# Reading a minibinder's interface with a Dyadobacter DUF4174 protein

The starting design is an 80-residue minibinder that lays two helices against its target, a DUF4174 domain-containing protein from Dyadobacter. All structures and binding effects here are computed, and none has been measured.

Target sequence: MMIAIIAAESPRQVLLFYTNSGLEKQKSQMAILNARRKDIRERDIQVSQYSSTRNDLSEWKKWDVDSVNAFTFILVGRDGGEKLRSSEVVSAEKLFGLIDAMPMRKDEMRRNENNKPR

Starting binder: SEEFIRELEEAVEYFMNNIKLFSEDLVNVIKEKEEAEKKSESTKDLEKNIKILIEMIIAAIVAMIASLEEIIEEEEKAAQ

Computed backbone of the complex, before any changes:
């Protein structure tokens, strides 16, 4: 039996997998995410990018990403679970809407509201 | 504020990492283009991909510079 120390939660993750054929989608997706850096940071989202041209493809295997799809977007919750998988570019509204509906995110928003300085 | 400056510093690091990643991708696509040229294969799609990667790198650089400019402005406000 171990006493768990829950001092920090794992970040949420956006994982982007692309081949050369998916570069236009990758560019569009990065433009969307980078325009909303504040919203990304507020939700503790880590963005990771995995090109099929790199030597280490271990993350592709880990998430069972098929390079037949030129572009794959995966949202991973704080619990490590896959929450969304898409072969198309994901809008900021869809991404934040999914996260904001999660129970863990609702609890975070309640805590932040109660702890705001006057 | 110190927290706002730290957020900007994290943004700078994030965009620097993007520049690194896209530059590595660019090198790989350029190598693919060289191989296609040796085989007398079309390079049109590879040239398009090179252009897209260059555009992504430039966008990351512009965003990094904007974050650096905000840090300077915030430090100047704190000195007043």

On the binder's first helix, E3, E7 and E10 form salt bridges with target R41, while Y14 and F15 lie against target N34 and R37. Binder N18 and F22 meet target Q49, and binder D25 reaches target Y18 and R54. On the second helix, binder N49, I52, L53, E55 and M56 cover the target's surface from N20 to K27.

Each design makes replacements in the reference, the best binder so far, and is compared with it.

## Design 1: E3N, D25K, L53N

Q: Are E3N, D25K and L53N together predicted to be beneficial, detrimental or neutral?

A: Strongly detrimental, with no reliable binding pose predicted. Binder E3 and D25 give up the charges that pair with target R41 and R54, and L53 turns polar beside target L23. Any of these could contribute.

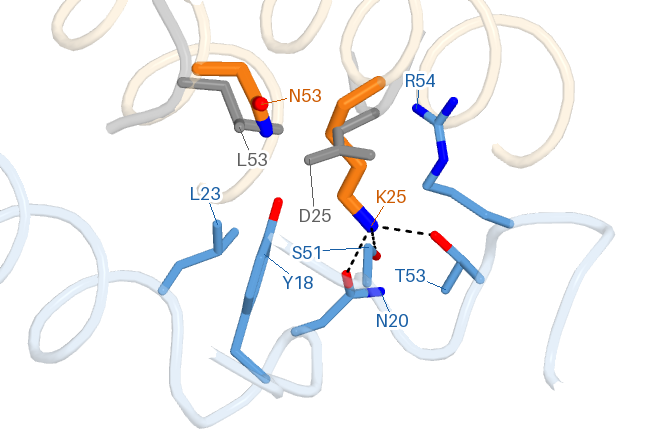
D25K and L53N near target Y18, L23 and R54, with old side chains gray, new ones orange and target residues blue. Each close-up shows one of several predicted models, with close polar atoms joined by dashes; only those that persist from model to model count as bonds in the text.

## Design 2: F15S, E32Y, E55Y

Q: Do F15S, E32Y and E55Y give the target a stronger predicted partner?

A: No, a weaker one is predicted. Serine loses the packing of binder F15 on target N34 and R37. Position 32 trades a hydrogen bond with target N20 for contacts with T53, and Y55 rests on target K27 without the former salt bridge. Their separate effects are unknown.

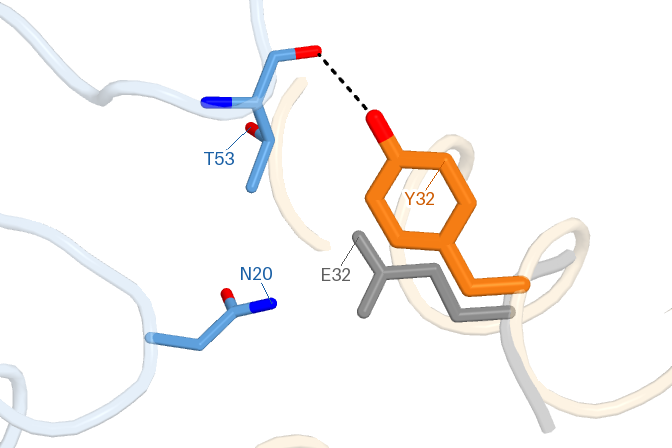
E32Y beside target N20 and T53.

## Design 3: E7D

Q: My budget covers only predicted gains in binding. Does E7D qualify?

A: It doesn't; computed binding is about flat. Aspartate is one carbon shorter than glutamate but keeps both the packing and the salt bridge with target R41, whose flexible side chain can presumably accommodate either acid.

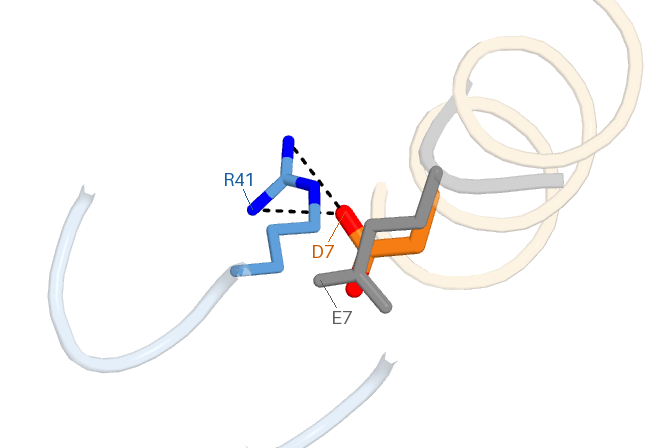
E7D beside target R41.

## Design 4: E7Y, A11W, I52K

Q: Is the E7Y, A11W, I52K variant worth synthesizing for tighter binding?

A: No, it is predicted to bind far worse, and its placement is uncertain. E7Y removes an acid facing target R41, and A11W adds bulk where alanine only grazes target R37. I52K puts a positive charge where isoleucine packs on target L23, E24 and K27. Crowding or repulsion could be responsible.

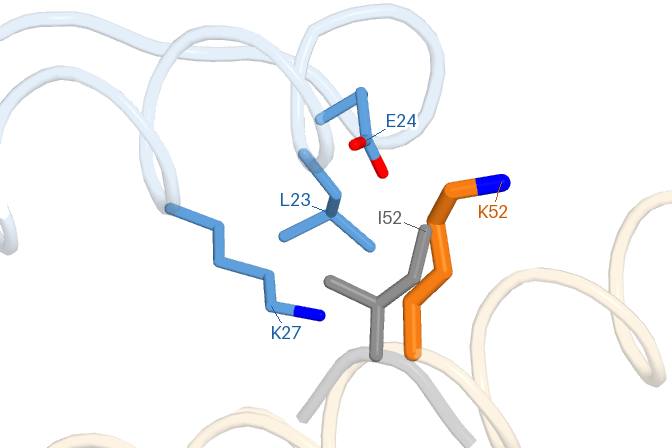
I52K beside target L23, E24 and K27.

## Design 5: N49D

Q: Which label suits N49D: beneficial, detrimental or neutral?

A: Neutral, by prediction. Aspartate closely matches asparagine in shape and packs against the same target residues, N20 and L23, so the added charge seems to matter little.

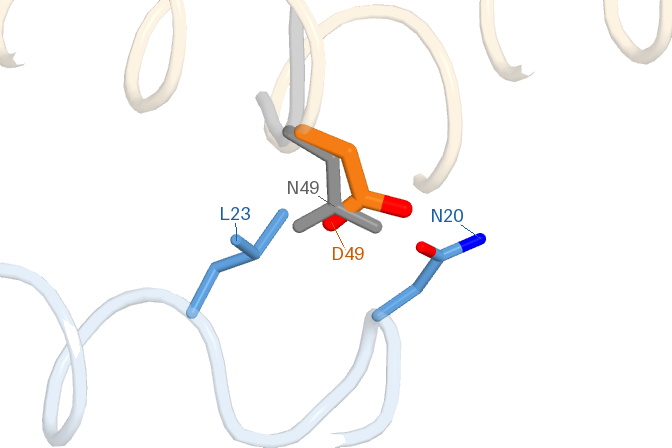
N49D beside target N20 and L23.

## Design 6: Y14V, N18L, M56Q

Q: Could you check whether Y14V, N18L and M56Q make a stronger predicted partner?

A: They make a much weaker one in the model, with no dependable pose. Valine and leucine side chains cannot supply the hydrogen bonds from binder Y14 to target N34 and from binder N18 to target Q49. Glutamine adds polarity where methionine lies on target Q26 and K27. No single cause is isolated.

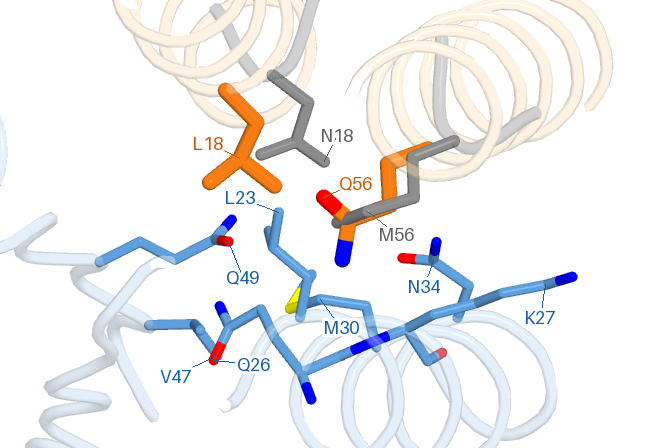
M56Q and N18L among target Q26, K27, M30, N34 and Q49.

## Design 7: E3A

Q: If only predicted improvements make the budget, does E3A qualify?

A: No; predicted binding stays about level. Alanine drops the salt bridge to target R41, while a new one appears between binder E24 and target R54. E3 looks dispensable, perhaps because binder E7 and E10 still pair with R41.

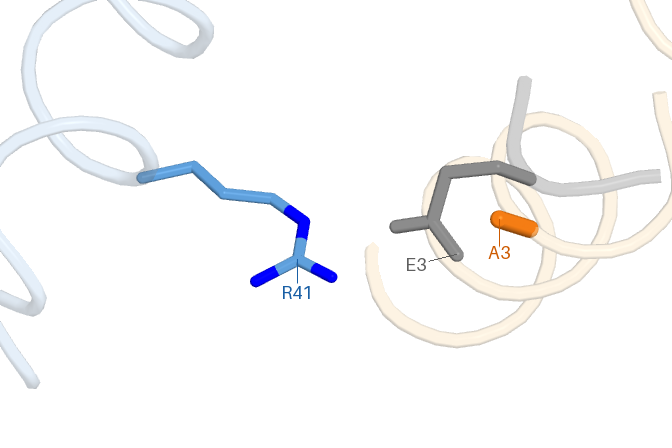
E3A near target R41.

## Design 8: M56R

Q: Is M56R worth making if the goal is tighter binding?

A: No, its predicted binding is far worse, and no convincing complex emerges. Binder M56 packs on target Q26 and K27. Its flexible, nonpolar side chain probably suits the hydrocarbon stems of those residues, which may be poor surroundings for a charged group.

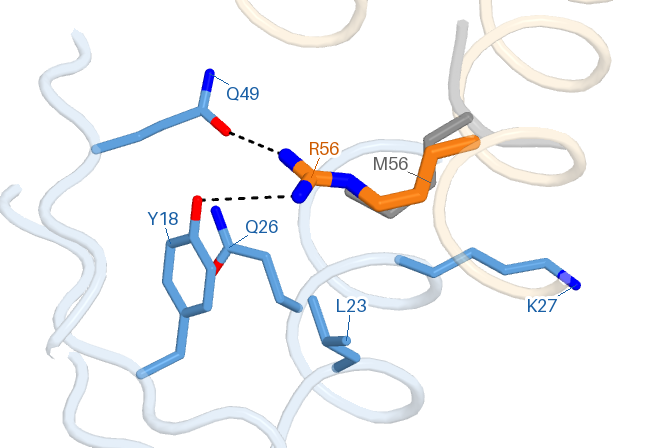
M56R near target L23, Q26 and K27.

## Design 9: F15H

Q: Would you label F15H beneficial, detrimental or neutral?

A: The prediction is neutral. Histidine only brushes target N34 and R37, where phenylalanine packs. Binder E10 loses its salt bridge to target R41, and binder L21 gains contact with target R54. A smaller, more polar ring appears tolerable here.

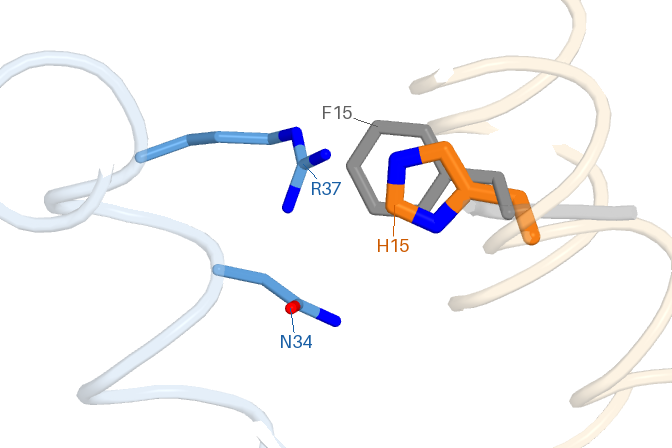
F15H beside target N34 and R37.

## Design 10: F15S, D25M, M56W

Q: Do F15S, D25M and M56W offer the target a stronger predicted partner?

A: No, a far weaker one, whose pose the model cannot settle. The binder loses its ring against target N34 and R37 and its acid facing target Y18 and R54. Tryptophan may also be too bulky beside target Q26 and K27, though it is not tested alone.

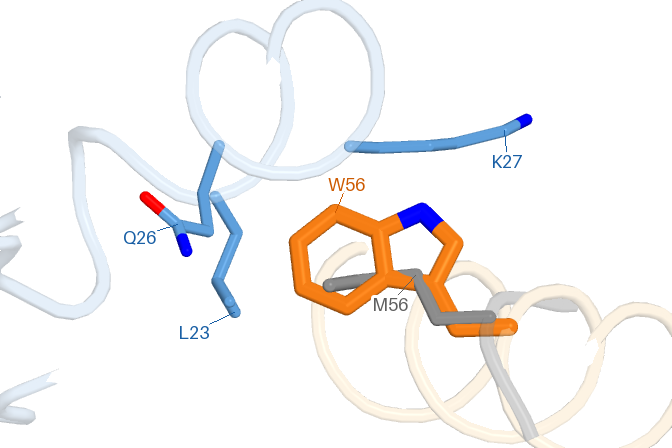
M56W near target L23, Q26 and K27, with the variant laid onto the reference's pose.

## Design 11: M56D

Q: Does M56D qualify for a budget reserved for predicted gains?

A: It doesn't; computed binding falls sharply, leaving no trustworthy pose. An acid near target K27 might seem attractive, but aspartate is short and costly to shield from water. Since both charges fare badly at binder position 56, methionine's nonpolar packing is probably what counts.

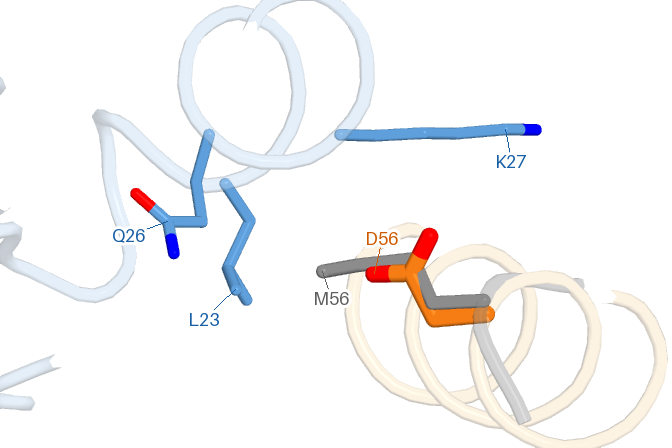
M56D near target L23, Q26 and K27.

## Design 12: S1D, R6E, N28E

Q: Is the S1D, R6E, N28E variant worth synthesizing for tighter binding?

A: Probably not; predicted binding looks unchanged. Binder positions 1 and 6 make no lasting target contact before or after. Position 28 exchanges a hydrogen bond to the backbone of target T53 for packing on that residue. Binder L21 gains contact with target Q49 and R54, and binder D25 with target S51, without evident benefit.

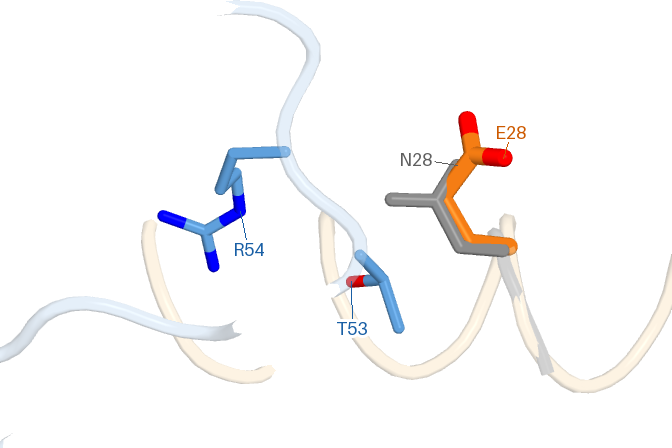
N28E beside target T53 and R54.

## Design 13: Y14F, F22N, N49D

Q: Choose one label for Y14F, F22N and N49D together: beneficial, detrimental or neutral.

A: Highly detrimental in the prediction, with the binder's placement unresolved. Y14F removes the hydroxyl available to bond with target N34, and F22N removes a ring lying on target Q49. N49D is neutral alone, which points toward the other two or the combination.

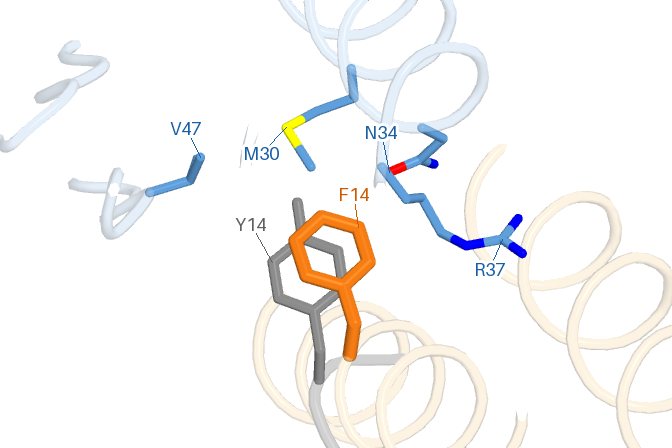
Y14F near target M30, N34, R37 and V47.

## Design 14: E10D

Q: Does E10D give the target a stronger predicted partner?

A: Yes, a stronger one is predicted, and it becomes the reference. Binder D10 keeps the salt bridge to target R41 and adds a hydrogen bond from its backbone to target R37. Binder E74 gains a salt bridge to target K38, while binder E7 loses its R41 contacts and binder N49 leaves target N20. The shorter acid may let the helices settle differently against these basic residues.

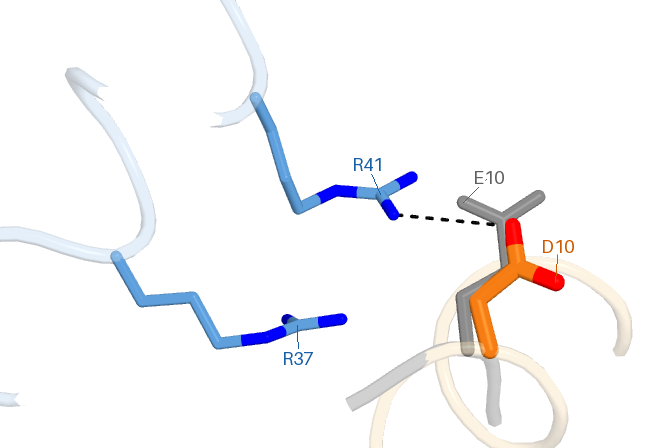
E10D beside target R37 and R41.

## Design 15: R6K, F22N, E34Y

Q: On a budget for predicted improvements only, do R6K, F22N and E34Y qualify?

A: They don't; modelled binding drops far below the reference, with no credible pose. Binder R6 and E34 have no persistent target contacts, whereas F22 packs on target Q49. Those contacts cannot establish which replacement or combination causes the drop.

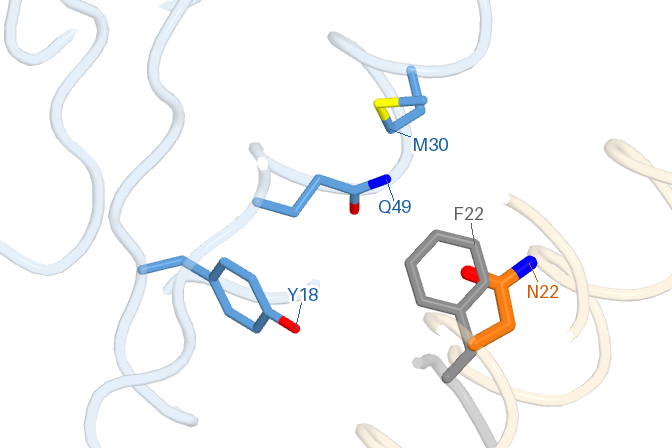
F22N near target Y18, M30 and Q49.

## Design 16: Y14T, F15H, M56S

Q: Is the Y14T, F15H, M56S variant worth making for tighter binding?

A: No, it is expected to bind far worse. Binder T14 loses tyrosine's hold on target N34 and R37, H15 just grazes N34, and S56 scarcely reaches target K27. Binder E70 gains salt bridges to target R37 and R41, but those from binder D10 and E74 disappear. Shrinking three packing residues probably leaves too little surface in contact.

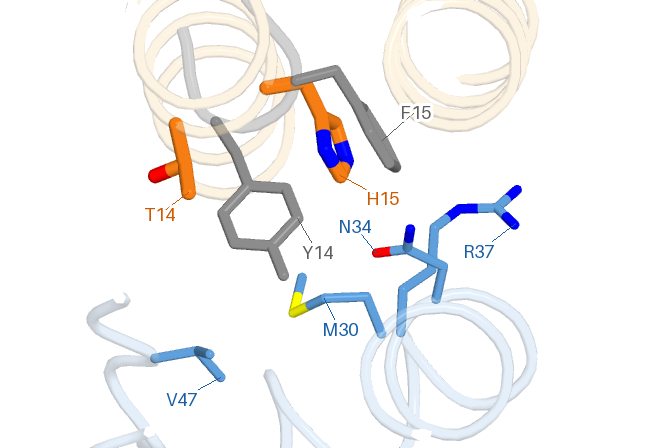
Y14T and F15H near target M30, N34, R37 and V47.

## Design 17: N17K, N18Q, F22N

Q: Are N17K, N18Q and F22N together beneficial, detrimental or neutral?

A: Beneficial, by prediction, and all three are carried forward. Binder position 17, previously without steady contact, now hydrogen-bonds to the backbone of target V47. The longer Q18 leaves target Q49 to pack on M30 and bond with N34, while binder N22 replaces packing on Q49 with a hydrogen bond. Binder D10, A11 and Y14 gain packing on target R41, R37 and I40, respectively. F22N also appears in two much poorer designs, so its effect may depend on its neighbours, and no replacement earns the credit alone.

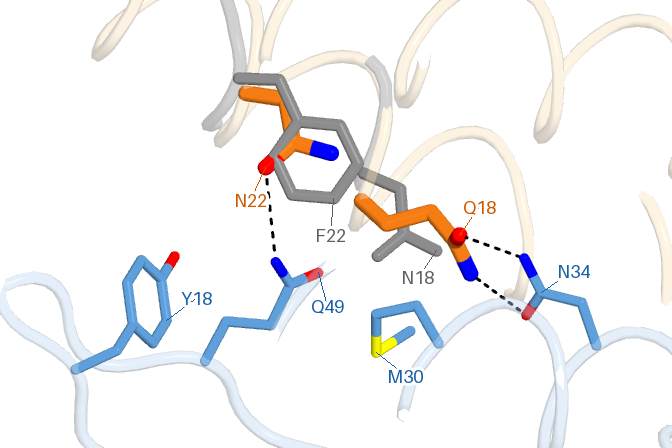
N18Q and F22N among target Y18, M30, N34 and Q49.

## The resulting binder

Design 17 is the best overall, carrying E10D, N17K, N18Q and F22N. Its predicted binding is far better than the start's, and its interface is modelled with confidence.

Final binder: SEEFIRELEDAVEYFMKQIKLNSEDLVNVIKEKEEAEKKSESTKDLEKNIKILIEMIIAAIVAMIASLEEIIEEEEKAAQ

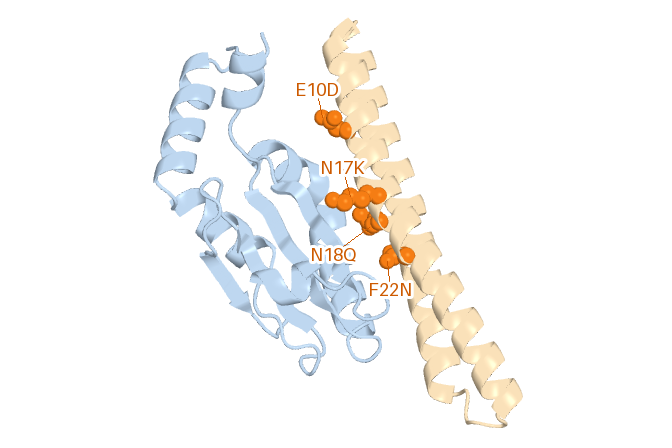
The final complex, with the target pale blue, the binder pale orange and side chains that differ from the start as orange spheres.

## What this target wants

The predictions favor acids facing the target's basic residues: binder D10 at R41, D25 at R54, E55 at K27 and E74 at K38. Aspartate at position 10 is the only replacement predicted to help by itself, while positions 3, 7 and 49 tolerate the single changes tried.

In the middle, they favor binder Y14 against target N34, R37 and I40, with phenylalanine or histidine at 15. Binder K17, Q18 and N22 are favored as a set, offering hydrogen bonds to target V47, N34 and Q49.

Against target L23 through K27, they favor nonpolar packing from binder I52, L53 and M56. The clearest thing to avoid is a charge at 56. Replacing Y14, removing the acid at 25 or making 52 or 53 polar also looks risky, though that evidence comes only from combined replacements.